User: An arginine in a loop near the target's C terminus faces two glutamates of my antibody Fv. The target is a 2Fe-2S ferredoxin-type domain-containing protein from Pseudomonadota.

Target: MPSVIFIEAGGTHHTVEVAVGQSLMQAALDNSIPGILGDCGGSCACATCHAYLDPEWGQHLPAVTENEQGLLEVVTDPNEDSRLTCQVVMTPELEGLIVRLPRSQG

Starting Fv: VH: EVQLVQSGAEVKKPGSSVKVSCKASGYEFTKHYMHWVRQAPGQGLEWIGEISPEKGTTKYNQKFKDRATLTVDKSTSTAYMELSSLRSEDTAVYYCAREFPKGSGIILDVWGQGTLVTVSS VL: DIQMTQSPSSVSASVGDRVTITCKASQSIFNFFAWYQQKPGKSPKLLIYKGGTLQSGVPSRFSDSGSGTDFTLTISSLQPEDFATYFCQQTIAVPLTFGGGTKVEIK

Predicted starting complex, target first:
């Protein structure tokens, strides 16, 4: 089962096994990772599942949809690596993906 | 061109305070955290703290928590670091540095020229 | 706090030499790592960050390697403008912490 590394803004990290087909947001919630809230349950209607995804995996990430782009404009502390983790579904090519959490979700 | 221009050198007596300014230009001031780092003569680099120019929220190195105050003025794109209760060991060059707008991690891509603060009895 | 231990503290070298500087983190920092160059009387300048990415304008003779806790900066063929002090930094956590520095001096 592939794994992902969630890194809290303070530097604490968690290695999480993520089933292929599971969203990164849901994996973080299932493992009680602090710093991801997912207030809308992954429907891409809120901005509380924001994280920074390591660009080393960039070619394996799904394209940013127009709806996700709109929400990314209102996340807290956006940067060029910002994604909504509810929109990123685990694949084998994402093995070892480093996901850094923002200082806050809002 | 991105620039951070700091206020000039200061000579202070023990027990006083200093306030160093850092004027930013060439980028969107509110979109990048600002950091403060100092370097005592012949020594390494020591992080003092960070501030969000957008929200005004701060985080400090515990060593400086009770003496350092970071502020910003969005209208002038200027960051400030105030250090109180100065001691001789606070003699150092104080730098402001911008957090990198790309990539992951806390990386400092543009630094001010530094401000020498000398504390002498 | 994450401690960064940098060695050596100084290196005497000649133009054309290969110079290697090491940095060790007190715990795994994965690839969250940066190197800075500081010339006398100047502020630090970012050289390399995260996984060996060179900052714009930095010559290709600068490279890094390592992950986890042990990292190296290599200057493959030292040039006159490379005589400076070099610092590593972990970029994963606050407080930000830096190595103690390595002064590269002319022999």
């Amino acid at each position: 089962m592939p794994s992902v590394i969630f890194i809290e803004a303070g530097g604490t990290h968690h290695t999480v096994e993520v089933a292929v087909g599971q969203s990164l947001m849901q994996a973080a919630l299932d493992n009680s990772i602090p710093g991801i809230l997912g207030d809308c349950g992954g429907s891409c209607a809120c901005a509380t599942c924001h994280a920074y995804l390591d660009p080393e995996w960039g070619q394996h990430l799904p394209a940013v949809t127009e709806n996700e782009q709109g929400l990314l404009e209102v996340v807290t502390d956006p940067n060029e690596d910002s994604r909504l983790t509810c929109q990123v579904v685990m694949t084998p090519e994402l093995e070892g993906l480093i996901v850094r959490l923002p200082r806050s979700q809002g | 061109e991105v620039q951070l221009v700091q206020s000039g050198a200061e000579v202070k007596k023990p027990g006083s305070s200093v306030k160093v300014s850092c004027k930013a230009s060439g980028y969107e001031f509110t979109k990048h955290y600002m950091h403060w780092v100092r370097q005592a003569p012949g020594q390494g680099l020591e992080w003092i703290g960070e501030i969000s120019p957008e929200k005004g929220t701060t985080k400090y190195n515990q060593k400086f928590k009770d003496r350092a105050t970071l502020t910003v003025d969005k209208s002038t794109s200027t960051a400030y670091m105030e250090l109180s209760s100065l001691r001789s060991e606070d003699t150092a060059v104080y730098y402001c540095a911008r957090e990198f707008p790309k990539g992951s991690g806390i990386i400092l891509d543009v630094w001010g020229q530094g401000t020498l603060v000398t504390v002498s009895s | 706090d994450i401690q960064m231990t940098q060695s050596p503290s100084s290196v005497s070298a000649s133009v054309g030499d290969r110079v290697t500087i090491t940095c060790k983190a007190s715990q795994s920092i994965f690839n969250f790592f940066a190197w800075y160059q500081q010339k006398p009387g100047k502020s630090p300048k970012l050289l390399i960050y995260k996984g060996g990415t060179l900052q714009s304008g930095v010559p290709s003779r600068f490279s890094d390697s390592g992950s986890g806790t042990d990292f190296t900066l290599t200057i493959s063929s030292l040039q006159p403008e490379d005589f400076a002090t070099y610092f590593c930094q972990q970029t994963i956590a606050v407080p930000l912490t830096f190595g103690g520095g390595t002064k590269v001096e002319i022999k």

Reply: Every structure and binding outcome here is computed, not measured. Binder residues carry HC or LC for heavy or light chain, and unprefixed residues are the target's. Numbering is sequential along each chain. Each variant is compared with the reference, the best design so far.

User: Does V to Y at LC position 94 cost us any binding?

Reply: No, it gains predicted binding and becomes the reference. In CDR-L3, valine only grazes target G10. Tyrosine packs against G10, makes a backbone hydrogen bond with it and also hydrogen-bonds to R103. Its long, polar-tipped ring seems suited to bridging these two loops.

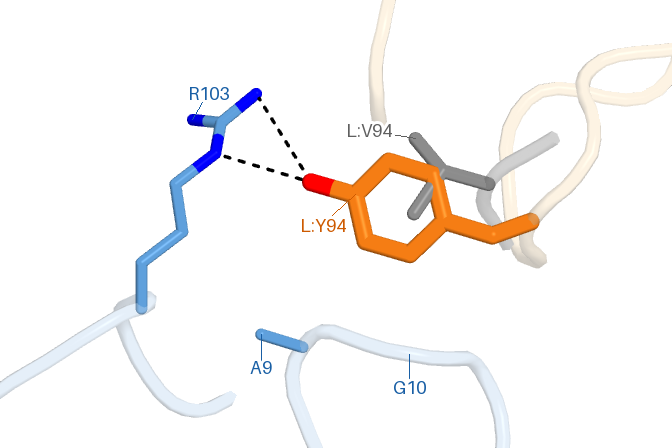
V to Y at LC position 94, with the old side chain gray, the new one orange and target A9, G10 and R103 blue. These views use one predicted model apiece and draw its polar contacts as dashes; a bond that most other predictions lack is treated as absent in the text.

User: Should F to I at LC position 30 keep, gain or lose binding?

Reply: It is expected to lose binding. This CDR-L1 phenylalanine covers target I5, I7 and H13. Isoleucine misses I5, suggesting it is too small to span these strands, and LC N31 loses its hydrogen bond to D54.

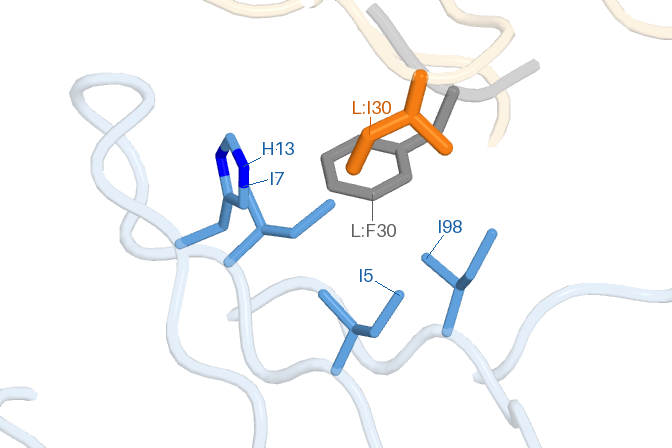
F to I at LC position 30, beside target I5, I7 and H13.

User: How does P to N at HC position 101 affect the favorability of binding?

Reply: It is essentially unaffected in the prediction, so the reference stays. Either residue in this CDR-H3 position only skims the target loop around N79.

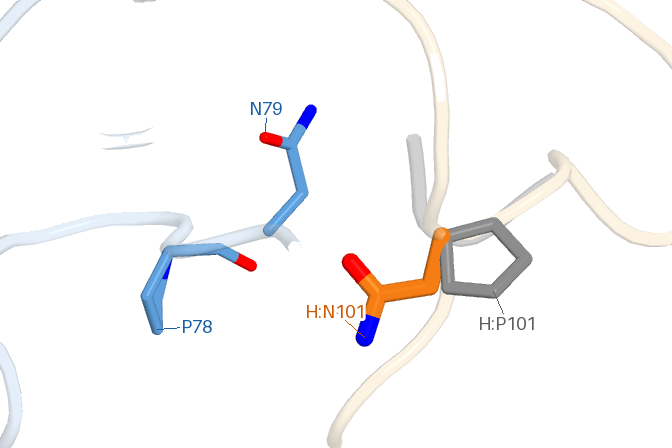
P to N at HC position 101, near target P78 and N79.

User: With F to L at LC position 32, is the binder less sticky?

Reply: No, it is modelled as about equally sticky, and phenylalanine stays. The ring lies against target I7, I98 and R100, whereas leucine just brushes I7. The contacts don't explain this tolerance.

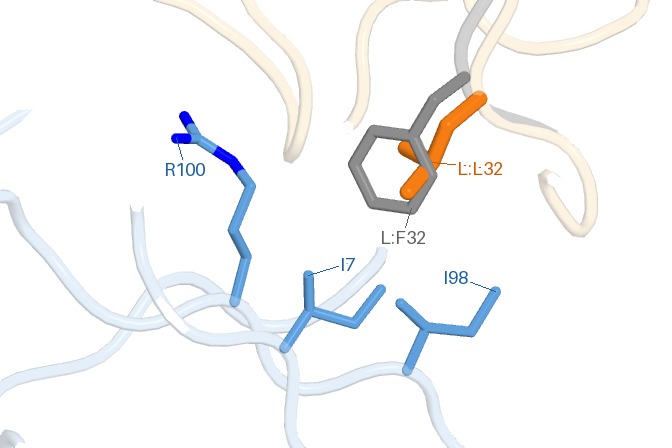
F to L at LC position 32, with target I7, I98 and R100.

User: Is K to R at HC position 102 going to bind worse?

Reply: No, predicted binding is about equal, so lysine remains. It already forms a salt bridge with target E80. Arginine adds one with D81, but the LC N31 bond to D54 goes, perhaps offsetting that.

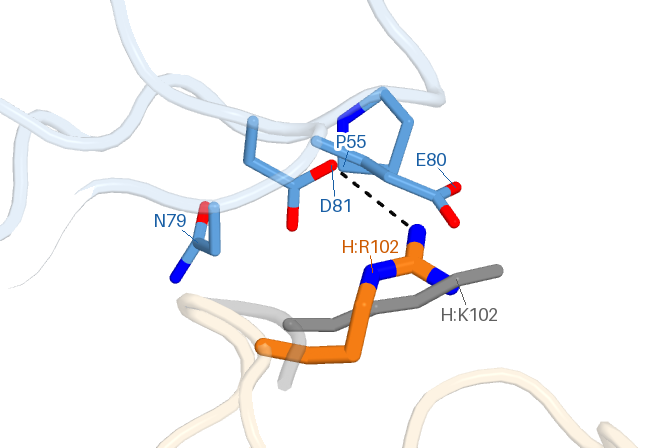
K to R at HC position 102, near target E80 and D81.

User: Would F to T at LC position 30 with K to R at LC position 50 be stronger or weaker?

Reply: Far weaker, by prediction. Unlike the reference's lysine, arginine forms salt bridges with target D54 and D81. Threonine, however, gives up I5, I7 and H13, and LC N31 releases D54. Lost packing is a plausible cause, though neither mutation is isolated.

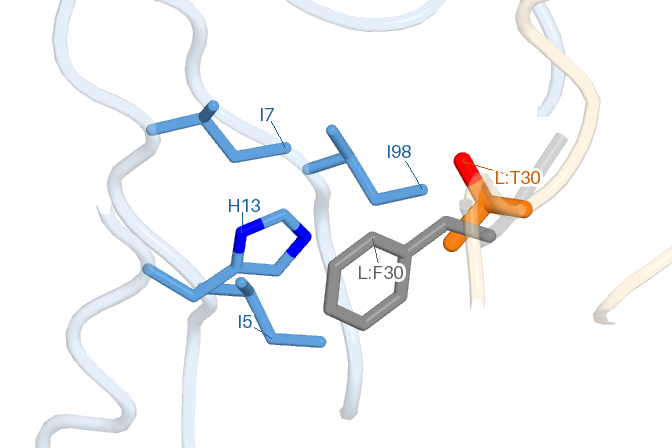
F to T at LC position 30, beside target I5, I7, H13 and I98.

User: Does T to V at LC position 91 with Y to V at LC position 94 cost anything?

Reply: Yes, predicted binding drops. Neither residue at LC 91 holds a lasting contact, while removing the tyrosine forfeits its bonds to target G10 and R103. That fits the earlier comparison at LC 94.

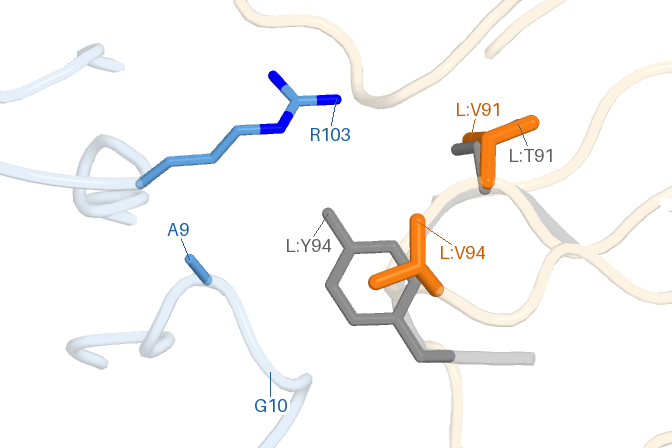
T to V at LC position 91 and Y to V at LC position 94, with target G10 and R103.

User: Is I to Y at LC position 92 expected to keep, gain or lose binding?

Reply: It is predicted to lose binding. Tyrosine keeps isoleucine's packing against target I7 and adds hydrogen bonds to G11, H13 and R100, so the contacts leave the loss unexplained.

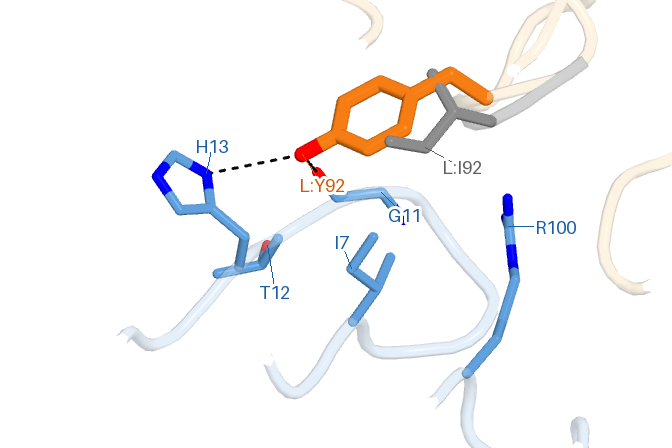
I to Y at LC position 92, with target I7, G11, H13 and R100.

User: How does favorability respond to G to W at HC position 105 with A to L at LC position 93?

Reply: It goes down in the model. Leucine rests on target G11, which alanine only grazes, but tryptophan finds no stable partner and HC G103 loses its backbone bond to D81. CDR-H3 may need glycine's flexibility here, though either mutation could be responsible.

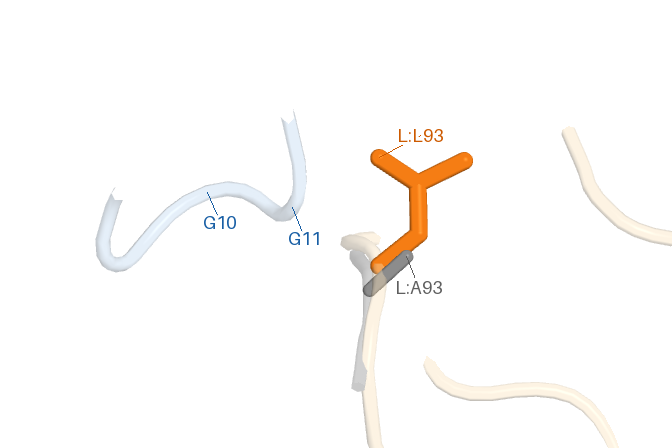
A to L at LC position 93, near target G10 and G11.

User: Does I to Y at HC position 106 make the binder less sticky?

Reply: No, it is predicted to be stickier, and this variant becomes the reference. Isoleucine hardly reaches target R103. Tyrosine packs against A9, R100 and R103 and hydrogen-bonds to the A9 backbone, while the backbones of LC T91 and LC I92 gain bonds to R100. A flat aromatic ring probably suits these arginines.

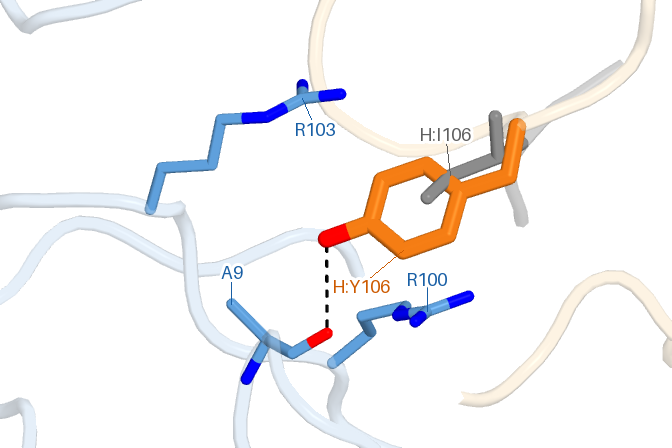
I to Y at HC position 106, with target A9, R100 and R103.

User: Will E to R at HC position 99 bind worse?

Reply: Yes, far worse in the prediction. Glutamate forms a salt bridge with target R103, so reversing its charge probably brings repulsion. The variant has no reliable modelled placement, leaving its contacts unknown.

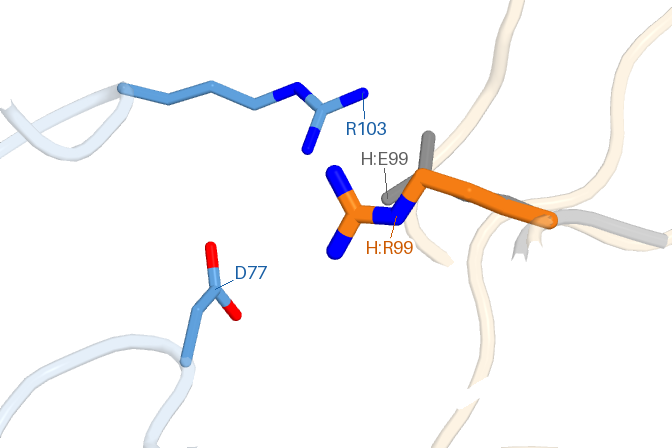
E to R at HC position 99, laid onto the reference's pose beside target D77 and R103.

User: Would G to V at HC position 103 make a stronger or weaker candidate?

Reply: Neither; it is modelled as equivalent, so the reference stands. Glycine skims target Y52, D77 and R103, whereas valine settles against D81, and HC K102 gains a backbone bond with E80. LC T91 loses its bond to R100, possibly an even trade.

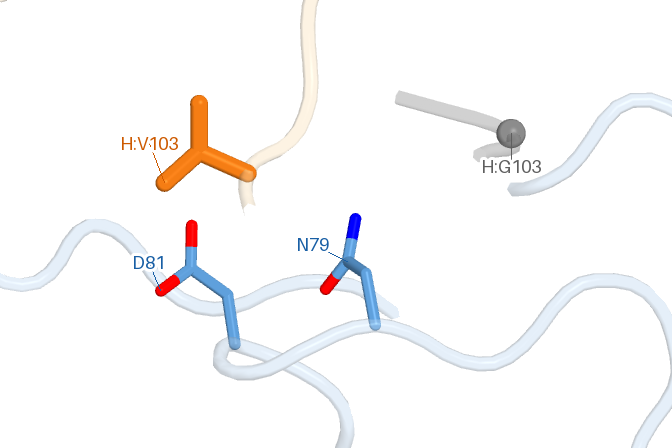
G to V at HC position 103 near target N79 and D81, with the old binder laid onto the new pose.

User: Is there a cost to F to I at LC position 30 with A to H at LC position 93?

Reply: Yes, computed binding falls. Histidine adds a hydrogen bond to the target's G11 backbone, but isoleucine again misses I5, and HC Y106 comes off R100. This agrees with the result for that isoleucine alone.

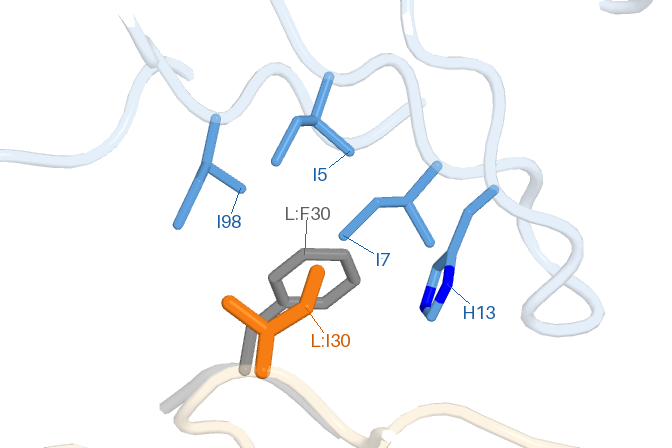
F to I at LC position 30, with target I5, I7, H13 and I98.

User: Should P to N at HC position 101 with G to V at HC position 103 keep, gain or lose binding?

Reply: It is expected to gain binding, and both mutations enter the reference. Both positions touch the target only lightly, before and after. HC K102 gains its backbone bond with E80, and HC E54 moves away from the like-charged D77, but valine alone does that too. Each mutation is neutral singly, asparagine on an earlier reference. Together they may reshape CDR-H3, though the contacts don't establish why they help.

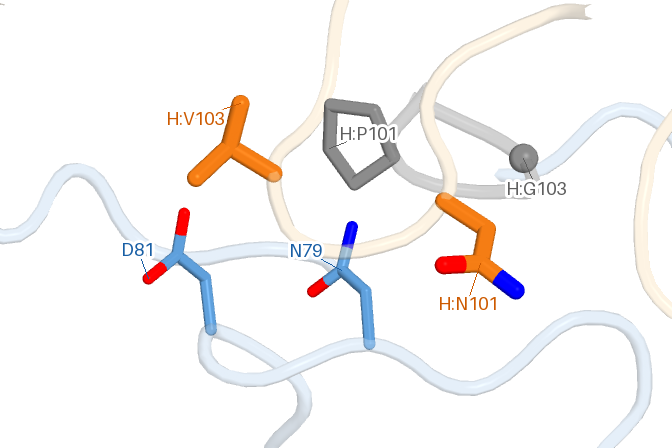
P to N at HC position 101 and G to V at HC position 103 near target N79 and D81, with the old binder laid onto the new pose.

User: What does K to T at HC position 55 do to favorability?

Reply: It is predicted to change little, so lysine stays. Threonine drops this CDR-H2 residue's hydrogen bond to target S104, which apparently contributes little.

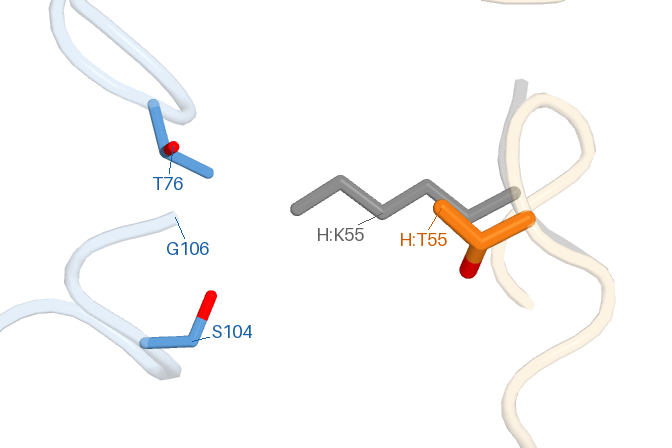
K to T at HC position 55, near target T76, S104 and G106.

User: With S to I at HC position 104 and F to A at LC position 32, is the binder less sticky?

Reply: Yes, less sticky as modelled. Isoleucine keeps serine's packing against target Y52 and R100, but alanine leaves I7 and I98. HC Y106 also loses R100, and LC K50 its salt bridge with D54. Alanine may be too small where leucine suffices, but the mutations aren't separated.

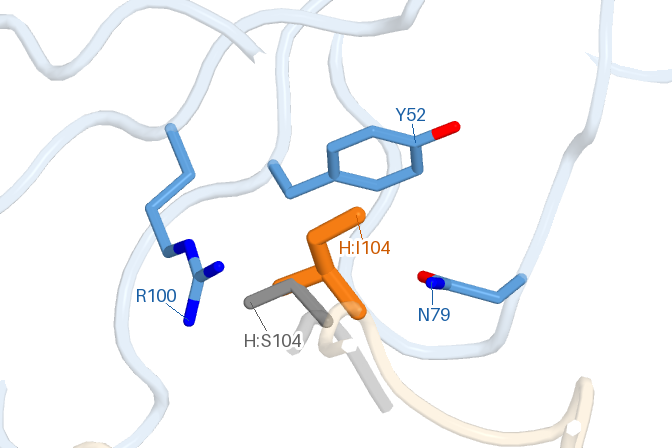
S to I at HC position 104, with target Y52, N79 and R100.

User: Is Y to Q at HC position 33 with F to M at LC position 32 going to bind worse?

Reply: Yes, predicted binding is worse. In CDR-H1, glutamine still meets target R103 but lacks tyrosine's hydrogen bond and packing with D77. Methionine retains R100 but loses I7 and I98. Either loss could matter.

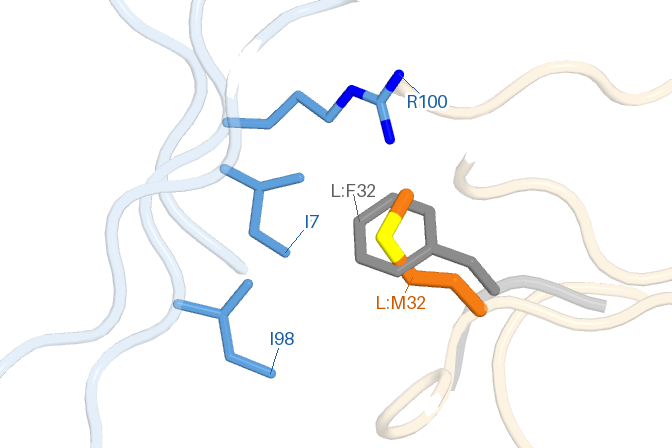
F to M at LC position 32, with target I7, I98 and R100.

User: Would K to I at HC position 55 be stronger or weaker?

Reply: Neither; computed binding is similar, and the reference stands. Like threonine, isoleucine gives up the bond to target S104 without evident cost.

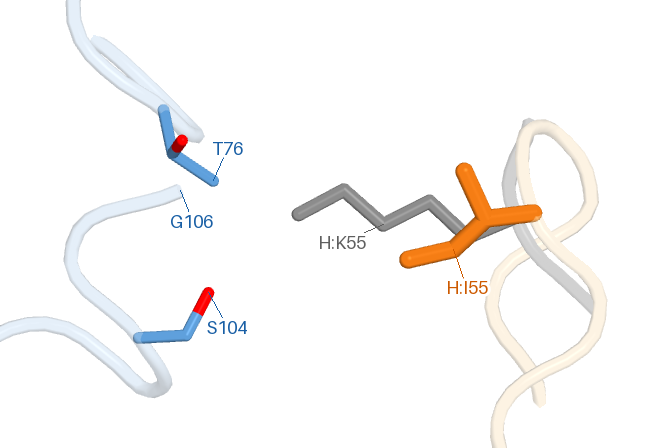
K to I at HC position 55, near target T76, S104 and G106.

User: Which design is best overall, and what does this target want?

Reply: The best carries V to Y at LC position 94, P to N at HC position 101, G to V at HC position 103 and I to Y at HC position 106. It is predicted to bind far better than the start, with a confidently modelled interface.

Final Fv: VH: EVQLVQSGAEVKKPGSSVKVSCKASGYEFTKHYMHWVRQAPGQGLEWIGEISPEKGTTKYNQKFKDRATLTVDKSTSTAYMELSSLRSEDTAVYYCAREFNKVSGYILDVWGQGTLVTVSS VL: DIQMTQSPSSVSASVGDRVTITCKASQSIFNFFAWYQQKPGKSPKLLIYKGGTLQSGVPSRFSDSGSGTDFTLTISSLQPEDFATYFCQQTIAYPLTFGGGTKVEIK

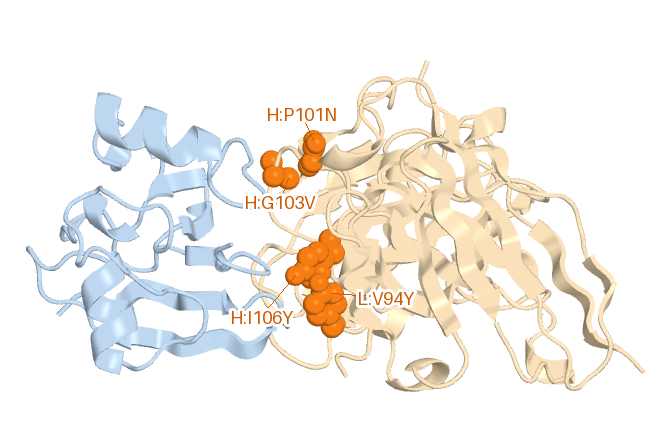
The final complex, with the target pale blue, the binder pale orange and side chains that differ from the start as orange spheres.

The predictions favor surrounding target R103 with acids, HC E50 and HC E99, and with tyrosines that also bond to nearby loops: HC Y33, HC Y106 and LC Y94. On the strands around I7, they favor phenylalanine at LC 30, isoleucine over tyrosine at LC 92, and phenylalanine or leucine at LC 32. HC N101 and HC V103 are favored as a pair, while HC 55 is tolerant and HC 102 accepts lysine or arginine. The predictions argue against placing a positive charge at HC 99, shrinking LC F30, and assuming that extra contacts always improve predicted binding.